Target, the L,D-transpeptidase of Nakamurella flava: MRFDPATATSSFTVTAPPVNPNQAGAAAVQASNPCPATAQACVDLTNEQAWLQSGGAVTYGPVAVTSGEAGSRTRTGTFAVFWKDKDHKSSLFNDAPMPNSVFFDGDIAFHQGSLSRQSNGCIHLSWDASAAFFDALSTGSTVTVFGTPPY

Starting design, an 84-residue minibinder: DDEKKIKKVPEPYHDRQIKILRESEDEEEFEKKMKALLKEMRKHVKKLGDPKLQKEMEEMINAMEANMENMKARVRERKRAREQ

This is the structural model for those sequences.
């Protein structure tokens, strides 16, 4: 039987956590959460946002993202984080900085980047969000990317 | 810094994975080269003296294996685009 303290489905309060900057958005996602409960990070390309969750309960976000531009779309699916590199430099782009990199699909990662320009496939986050994702995600964490970007 | 250098041991394997991803002509070549890389990584893990680094590398290997079909699809899609 699925009786579990986390089965209270509408909201989740975590003792002594980093503050979620978007509690209203978290409640909205929680009410109609399309991301599998097994994913630790979720990316909604349609609404250009991402969040962290545990057991289907939103723990951080949703926060704004930008993703891969036409011609270099961020792929949808479920992926495993395989490497984290806090001060990563992209060898593909003349050592361009990719702060707080969390890699989940080959050369594709979450990292701090512009929220006004699309990427070549990576998921750009603000500084604060990239630090939160970096700290919360571990190798083996699952990332689900879904939707279709509006550009 | 010795702690920063230890954390960088996985980076050469990431670079090699990216090279394999970029340079493989098709799924068969990609899978063969990636399986060889993963086998090499598993041998290296057995020789590491640092339990924290061993765990990090084992988790990386497992996650790369879990991602194999997604990465093969990238190679397949790129080949189809090239042939159009």
């Amino acid at each position: 039987m699925r009786f579990d303290p986390a089965t209270a489905t509408s909201s989740f309060t975590v003792t002594a956590p980093p503050v979620n900057p978007n509690q209203a958005g978290a409640a909205a996602v929680q009410a109609s959460n399309p991301c599998p409960a097994t994913a630790q990070a979720c990316v909604d390309l349609t609404n250009e946002q991402a969040w962290l969750q545990s057991g289907g309960a939103v723990t951080y976000g949703p926060v704004a993202v930008t993703s891969g531009e036409a011609g270099s779309r961020t792929r949808t699916g479920t992926f495993a984080v395989f490497w984290k590199d806090k001060d990563h430099k992209s060898s593909l782009f003349n050592d361009a900085p990719m702060p707080n990199s969390v890699f989940f699909d080959g050369d594709i990662a979450f990292h701090q980047g512009s929220l006004s320009r699309q990427s070549n496939g990576c998921i750009h986050l603000s500084w604060d969000a990239s630090a939160a994702f970096f700290d919360a995600l571990s190798t083996g964490s699952t990332v689900t990317v879904f939707g279709t970007p509006p550009y | 810094d010795d702690e920063k250098k230890i954390k960088k041991v996985p980076e050469p394997y990431h670079d090699r994975q990216i090279k394999i991803l970029r340079e493989s002509e098709d799924e068969e070549e990609f899978e063969k080269k990636m399986k060889a890389l993963l086998k090499e990584m598993r041998k290296h893990v057995k020789k590491l003296g640092d339990p924290k680094l061993q765990k990090e590398m084992e988790e990386m290997i497992n996650a790369m294996e879990a991602n194999m079909e997604n990465m093969k699809a990238r190679v397949r899609e790129r080949k189809r685009a090239r042939e159009q």

The site lies on target strands carrying Ala80 and the aromatic Phe82, Trp83 and Phe103, with charged Arg75, Asp85, Asp105 and Asp107 nearby. The binder meets it with helices 1 and 3. All structures and binding effects here are computed and would need confirming by experiment. Each variant makes substitutions in the best binder so far, called the reference, which at first is the starting design.

The first variant combines A63P and N67S in helix 3. Ala63 rests against target Ala80 and Phe82, while Asn67 hydrogen-bonds to the backbone of target Ala80 and Phe104. The prediction flags a large loss of affinity. No reliable binding arrangement emerges. Proline may disrupt the helix and serine may be too short for those bonds, but their effects cannot be separated.

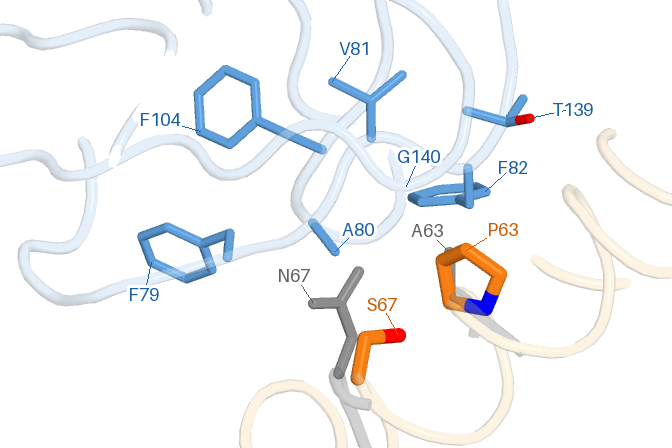
A63P and N67S near target Ala80, Phe82 and Phe104, with old side chains gray, new ones orange and target residues blue. Dashes in these pictures mark polar contacts in a single prediction; the description keeps to bonds found in a majority of the models.

H14F changes a helix 1 histidine that lies against target Phe82, Trp83 and Phe103. This variant is predicted to bind more tightly than the reference. Phe14 keeps those partners and adds target His88, while binder Gln17 gains a hydrogen bond to the backbone of target Gly106. A nonpolar ring probably suits this aromatic cluster better than polar histidine. H14F is carried forward.

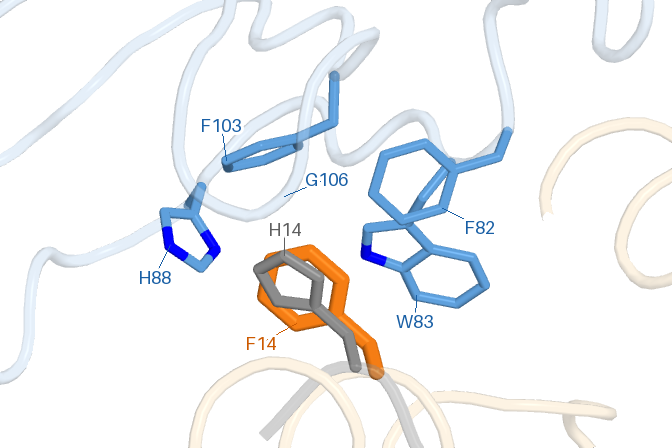
H14F among target Phe82, Trp83, His88 and Phe103.

Next come I18F and A63Q, where Ile18 in helix 1 touches target Gly106 and Asp107, and Ala63 touches target Phe82. The pair is computed to be strongly affinity-reducing. The binder cannot be placed with confidence. Both side chains grow, so crowding is plausible at either position.

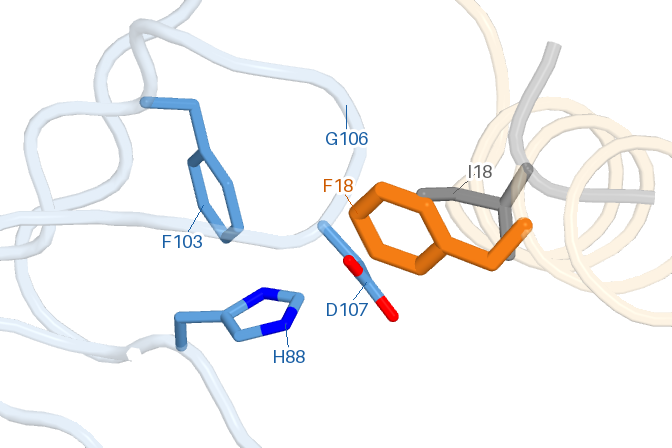
I18F near target His88, Phe103, Gly106 and Asp107.

A63G removes the methyl group that meets target Phe82. Modelled binding is weaker than for the reference. Gly63 only grazes target Ala80, Val81 and Phe82. Alanine probably supplies a snug contact, and it also favors a helix more than flexible glycine does.

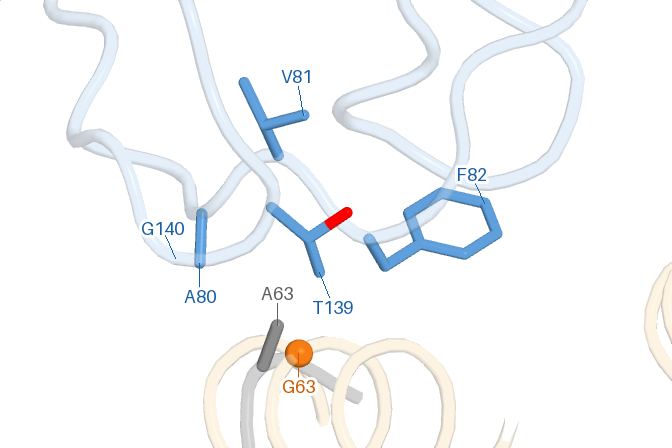
A63G beside target Ala80, Val81 and Phe82.

N67Y puts an aromatic ring in place of the amide bonded to the backbone of target Ala80 and Phe104. A large affinity loss is predicted. Tyr67 touches target Phe82 but makes neither hydrogen bond, and binder Glu11 loses contact with target Trp83. The compact amide, able both to donate and to accept hydrogen bonds, seems well matched to this stretch of backbone.

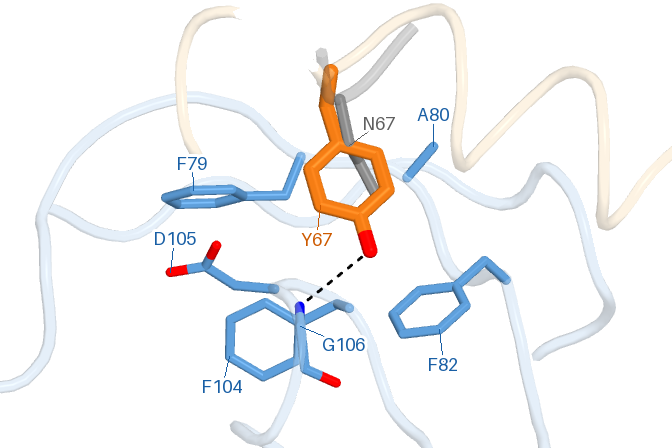
N67Y near target Ala80, Phe82 and Phe104.

R22T shortens a helix 1 residue that touches target Leu92 and forms a salt bridge with target Asp107. The variant is expected to bind about as tightly as the reference, which stays unchanged. Thr22 loses the bridge and just brushes Leu92. The bridge may be worth little, as is common where water competes for the charges.

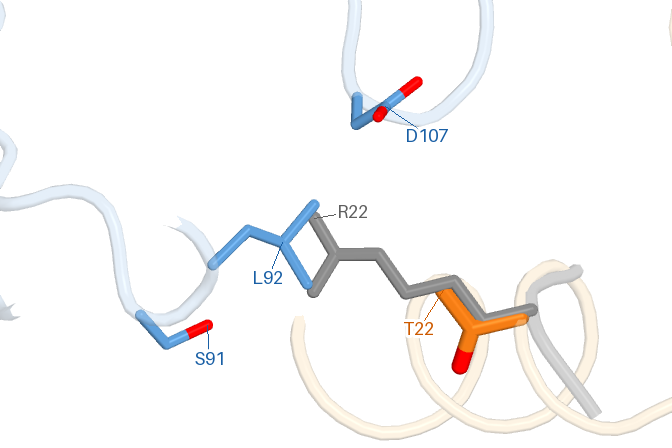
R22T near target Ser91, Leu92 and Asp107.

L21Q replaces the helix 1 leucine lying against target Gly106. The calculation marks it as strongly affinity-reducing. Gln21 makes only glancing contact with target Asp105 and Gly106. Glycine leaves its backbone accessible, and leucine may cover that surface better than an amide that prefers to stay hydrated.

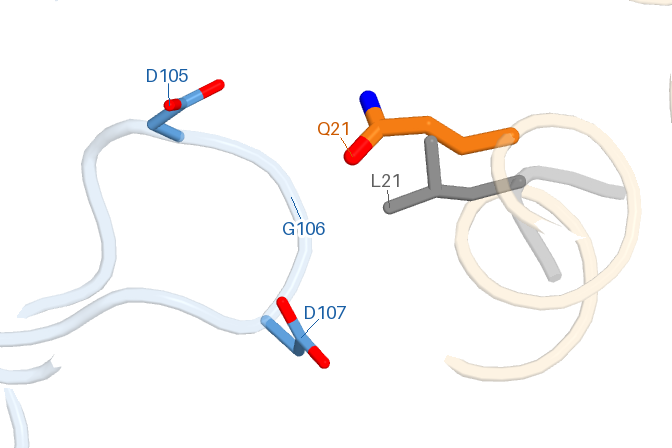
L21Q beside target Asp105, Gly106 and Asp107.

M60F alters a helix 3 methionine in contact with target Phe82 and Trp83. Predicted binding is far weaker than for the reference. Phe60 touches the same residues, so the contacts do not explain the loss. Perhaps a rigid ring fits poorly where a flexible chain can adjust.

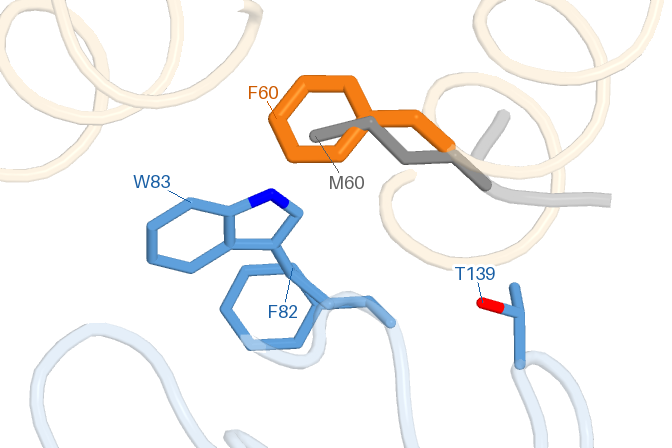
M60F near target Phe82, Trp83 and Thr139.

E11Y and L21E both fall in helix 1. Glu11 touches target Trp83 and sits near the like charge of target Asp85, while Leu21 covers target Gly106. The prediction flags a steep drop in affinity, and no dependable complex is found. Glu21 would bring negative charge near target Asp105 and Asp107, a plausible penalty, though Tyr11 may also contribute.

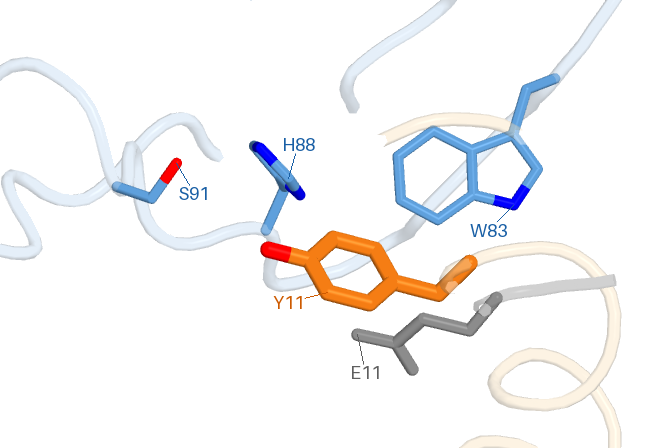
E11Y near target Trp83, His88 and Ser91.

I18L and M60W change the residues that meet target Gly106 and Asp107, and target Phe82 and Trp83, respectively. This variant is predicted to bind much less tightly than the reference. Leu18 retains only Asp107. Trp60 keeps Trp83 and hydrogen-bonds to target Thr139, but loses Phe82. Trouble with a large ring at position 60 would agree with M60F, although I18L may share the blame.

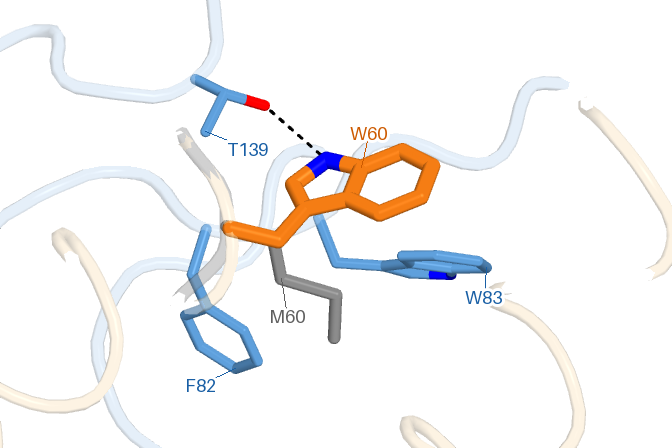
M60W near target Phe82, Trp83 and Thr139.

M64Y replaces another helix 3 methionine touching target Phe82. It is computed to be roughly affinity-neutral and is not kept. Tyr64 maintains that contact, and binder Ala63 gains one with target Ala80. However, binder Gln17 and Met60 lose Phe82, and Gln17 loses its hydrogen bond. The ring seems to find room, with gains and losses perhaps cancelling.

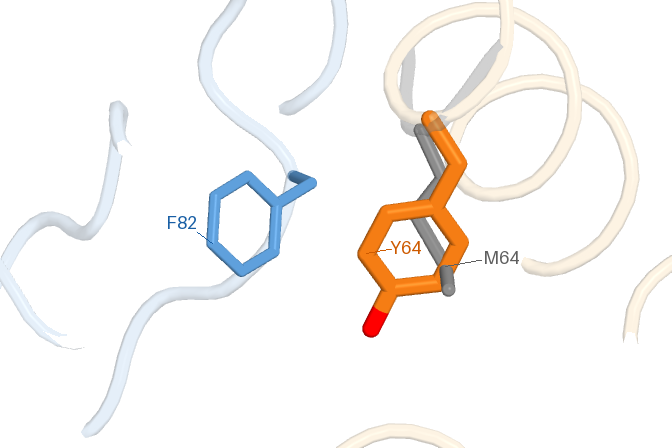
M64Y beside target Phe82.

Q17M changes the helix 1 glutamine that touches target Phe82 and hydrogen-bonds to the backbone of target Gly106. In the model, the variant binds less strongly than the reference. Met17 reaches both residues but lacks the hydrogen bond, and binder Met60 loses contact with Phe82. The amide probably offers something that similar length alone cannot replace.

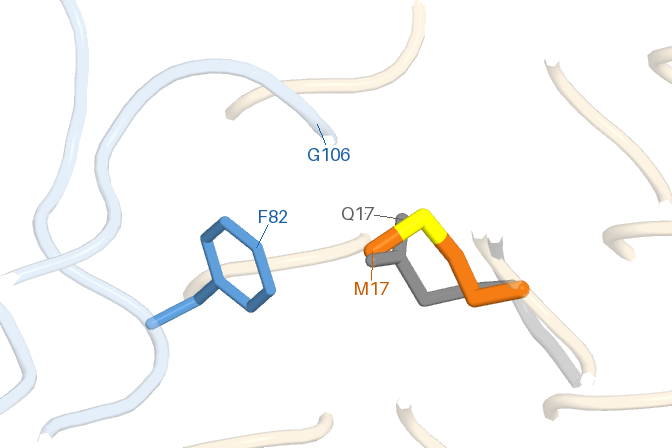
Q17M near target Phe82 and Gly106.

L21W enlarges the leucine over target Gly106. The forecast is a large affinity loss. Trp21 meets target Asp107 instead, while binder Arg74 loses its salt bridge to Asp107 and its hydrogen bond to the backbone of target Asp105. The bulky ring appears to disturb this polar network, suggesting that size matters here as well as hydrophobicity.

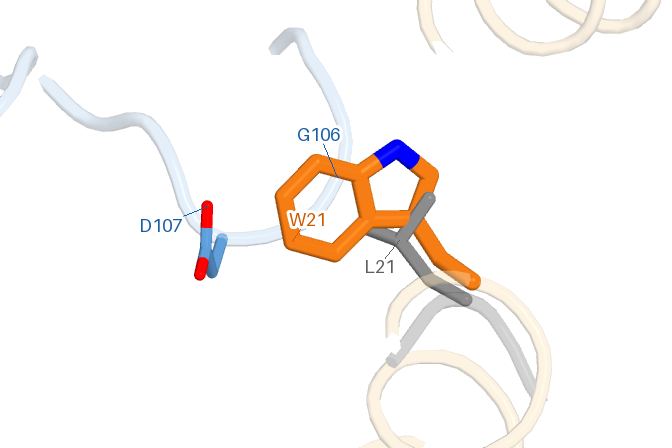
L21W beside target Gly106 and Asp107.

E77V replaces a helix 3 glutamate that forms a salt bridge with target Arg75. The variant is predicted to bind about as tightly as the reference and is not adopted. Val77 has no lasting target contact, while binder Lys7 gains a salt bridge with target Asp85. Either the original bridge matters little or the new one may compensate.

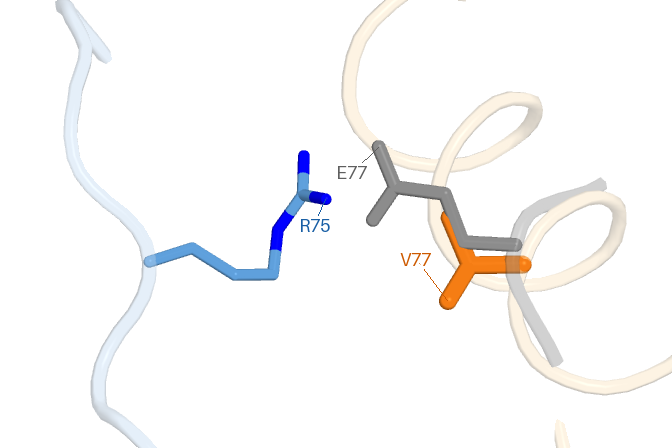
E77V near target Arg75.

M60V puts a short, branched side chain where methionine meets target Phe82 and Trp83. Its computed effect is about neutral, so Met60 stays. Val60 touches only Trp83. Alongside the phenylalanine and tryptophan variants, this suggests that the position tolerates shrinking more readily than added aromatic bulk.

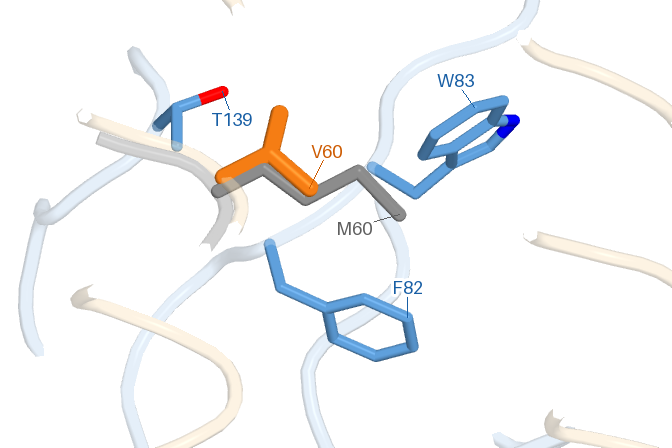
M60V near target Phe82, Trp83 and Thr139.

R22M returns to the arginine that contacts target Leu92 and pairs with target Asp107. Modelled binding is far weaker than for the reference. The binder shifts, with Met22 meeting target Phe82, Trp83, Phe103 and Asp107, and binder Phe14 losing Phe82 and Trp83. Since threonine is tolerated, lost charge alone is an unlikely cause. The long hydrophobic chain may instead compete for the aromatic cluster and favor a poorer arrangement.

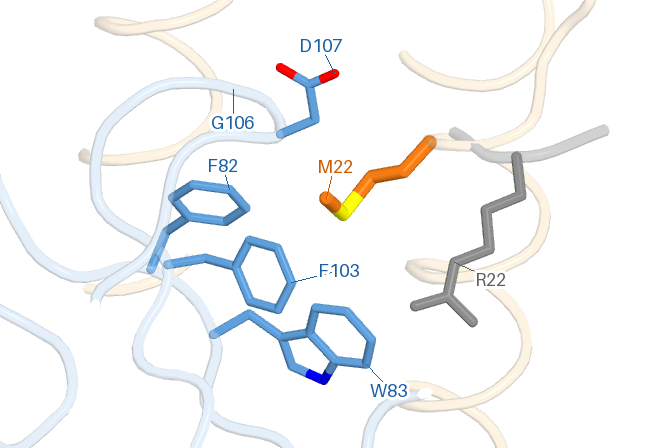
R22M near target Phe82, Trp83, Phe103 and Asp107, with the old binder laid onto the new pose.

P10Q and E59A alter a helix 1 proline against target Trp83 and a helix 3 glutamate against target Thr139. The prediction flags an affinity gain. Both new residues keep those partners, binder Lys7 gains a salt bridge with target Asp85, and binder Met71 reaches target Asp105. Glutamine and alanine both suit helices and may let the binder settle better, but neither can be credited alone. Both join H14F in the reference.

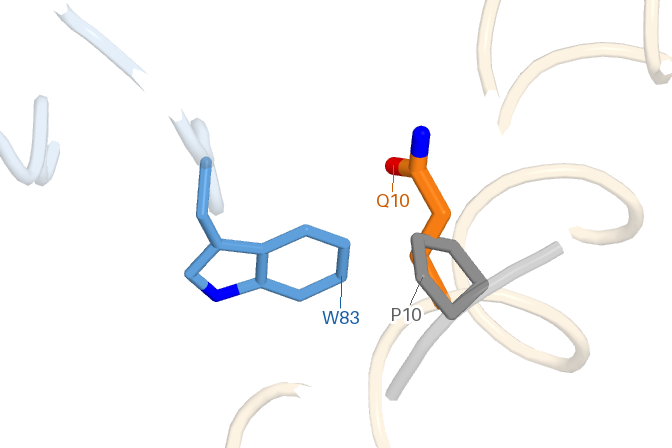
P10Q beside target Trp83.

K7P and N67R replace the helix 1 lysine paired with target Asp85 and the asparagine bonded to the backbone of target Ala80 and Phe104. This variant is expected to bind much less tightly than the reference. Its placement on the target is uncertain. Losing the amide would echo the other position 67 variants, but proline also removes a charge and could distort helix 1.

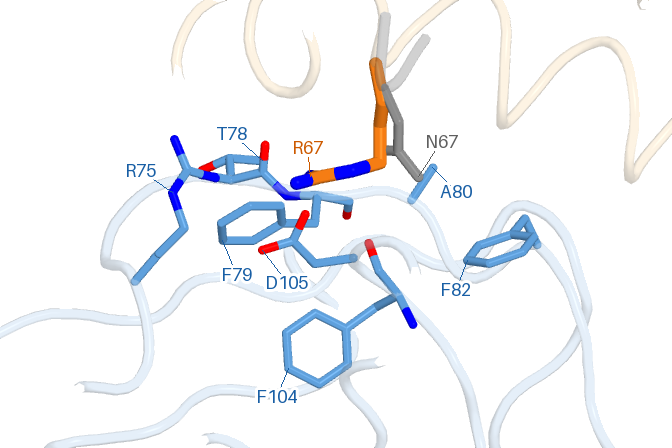
N67R near target Ala80, Phe82 and Phe104, with the variant laid onto the earlier design's pose.

E3L and M64W change a helix 1 glutamate without a persistent target contact and a methionine touching target Phe82. Together they are computed to be about affinity-neutral, and the reference stands. Leu3 remains unengaged and Trp64 keeps Phe82. Binder Leu21 gains contact with target Gly106, while binder Gln17 loses its Phe82 contact and hydrogen bond, and binder Met71 loses target Asp105. As with M64Y, a ring seems to fit without clear benefit.

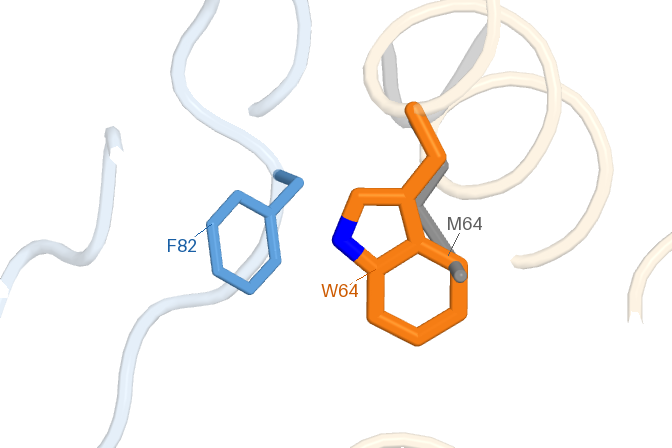
M64W beside target Phe82.

The best design overall carries P10Q, H14F and E59A. It is predicted to bind far better than the starting design, with a confidently modelled interface.

Final design: DDEKKIKKVQEPYFDRQIKILRESEDEEEFEKKMKALLKEMRKHVKKLGDPKLQKEMEAMINAMEANMENMKARVRERKRAREQ

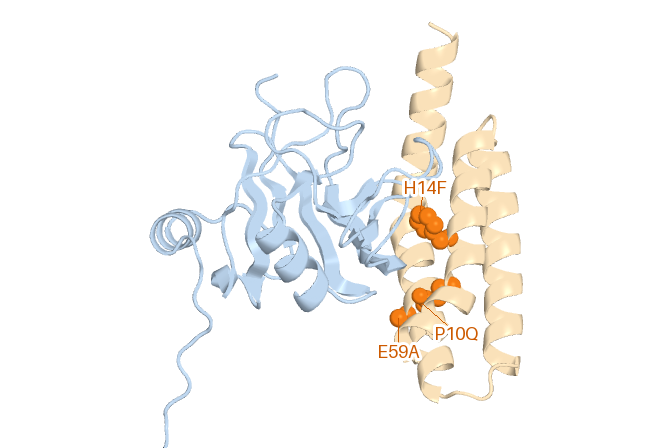
The final complex, with the target pale blue, the binder pale orange and side chains that differ from the start as orange spheres.

For this target, the predictions favor a nonpolar ring at binder position 14, set against target Phe82, Trp83, His88 and Phe103. They favor amides at binder positions 17 and 67 to hydrogen-bond to the target backbone, a small alanine at 63, leucine at 21, and a nonaromatic hydrophobic residue at 60. Gln10 and Ala59 are favored as a pair. Binder Asn70 bonds to target Arg75 and Thr78, and binder Arg74 pairs with target Asp105 and Asp107, though neither is tested by substitution.

The predictions leave room for aromatic rings at binder position 64, threonine at 22 and valine at 77. They argue against large rings at 60, polar or very bulky residues at 21, glycine at 63, methionine at 17 or 22, and giving up Asn67.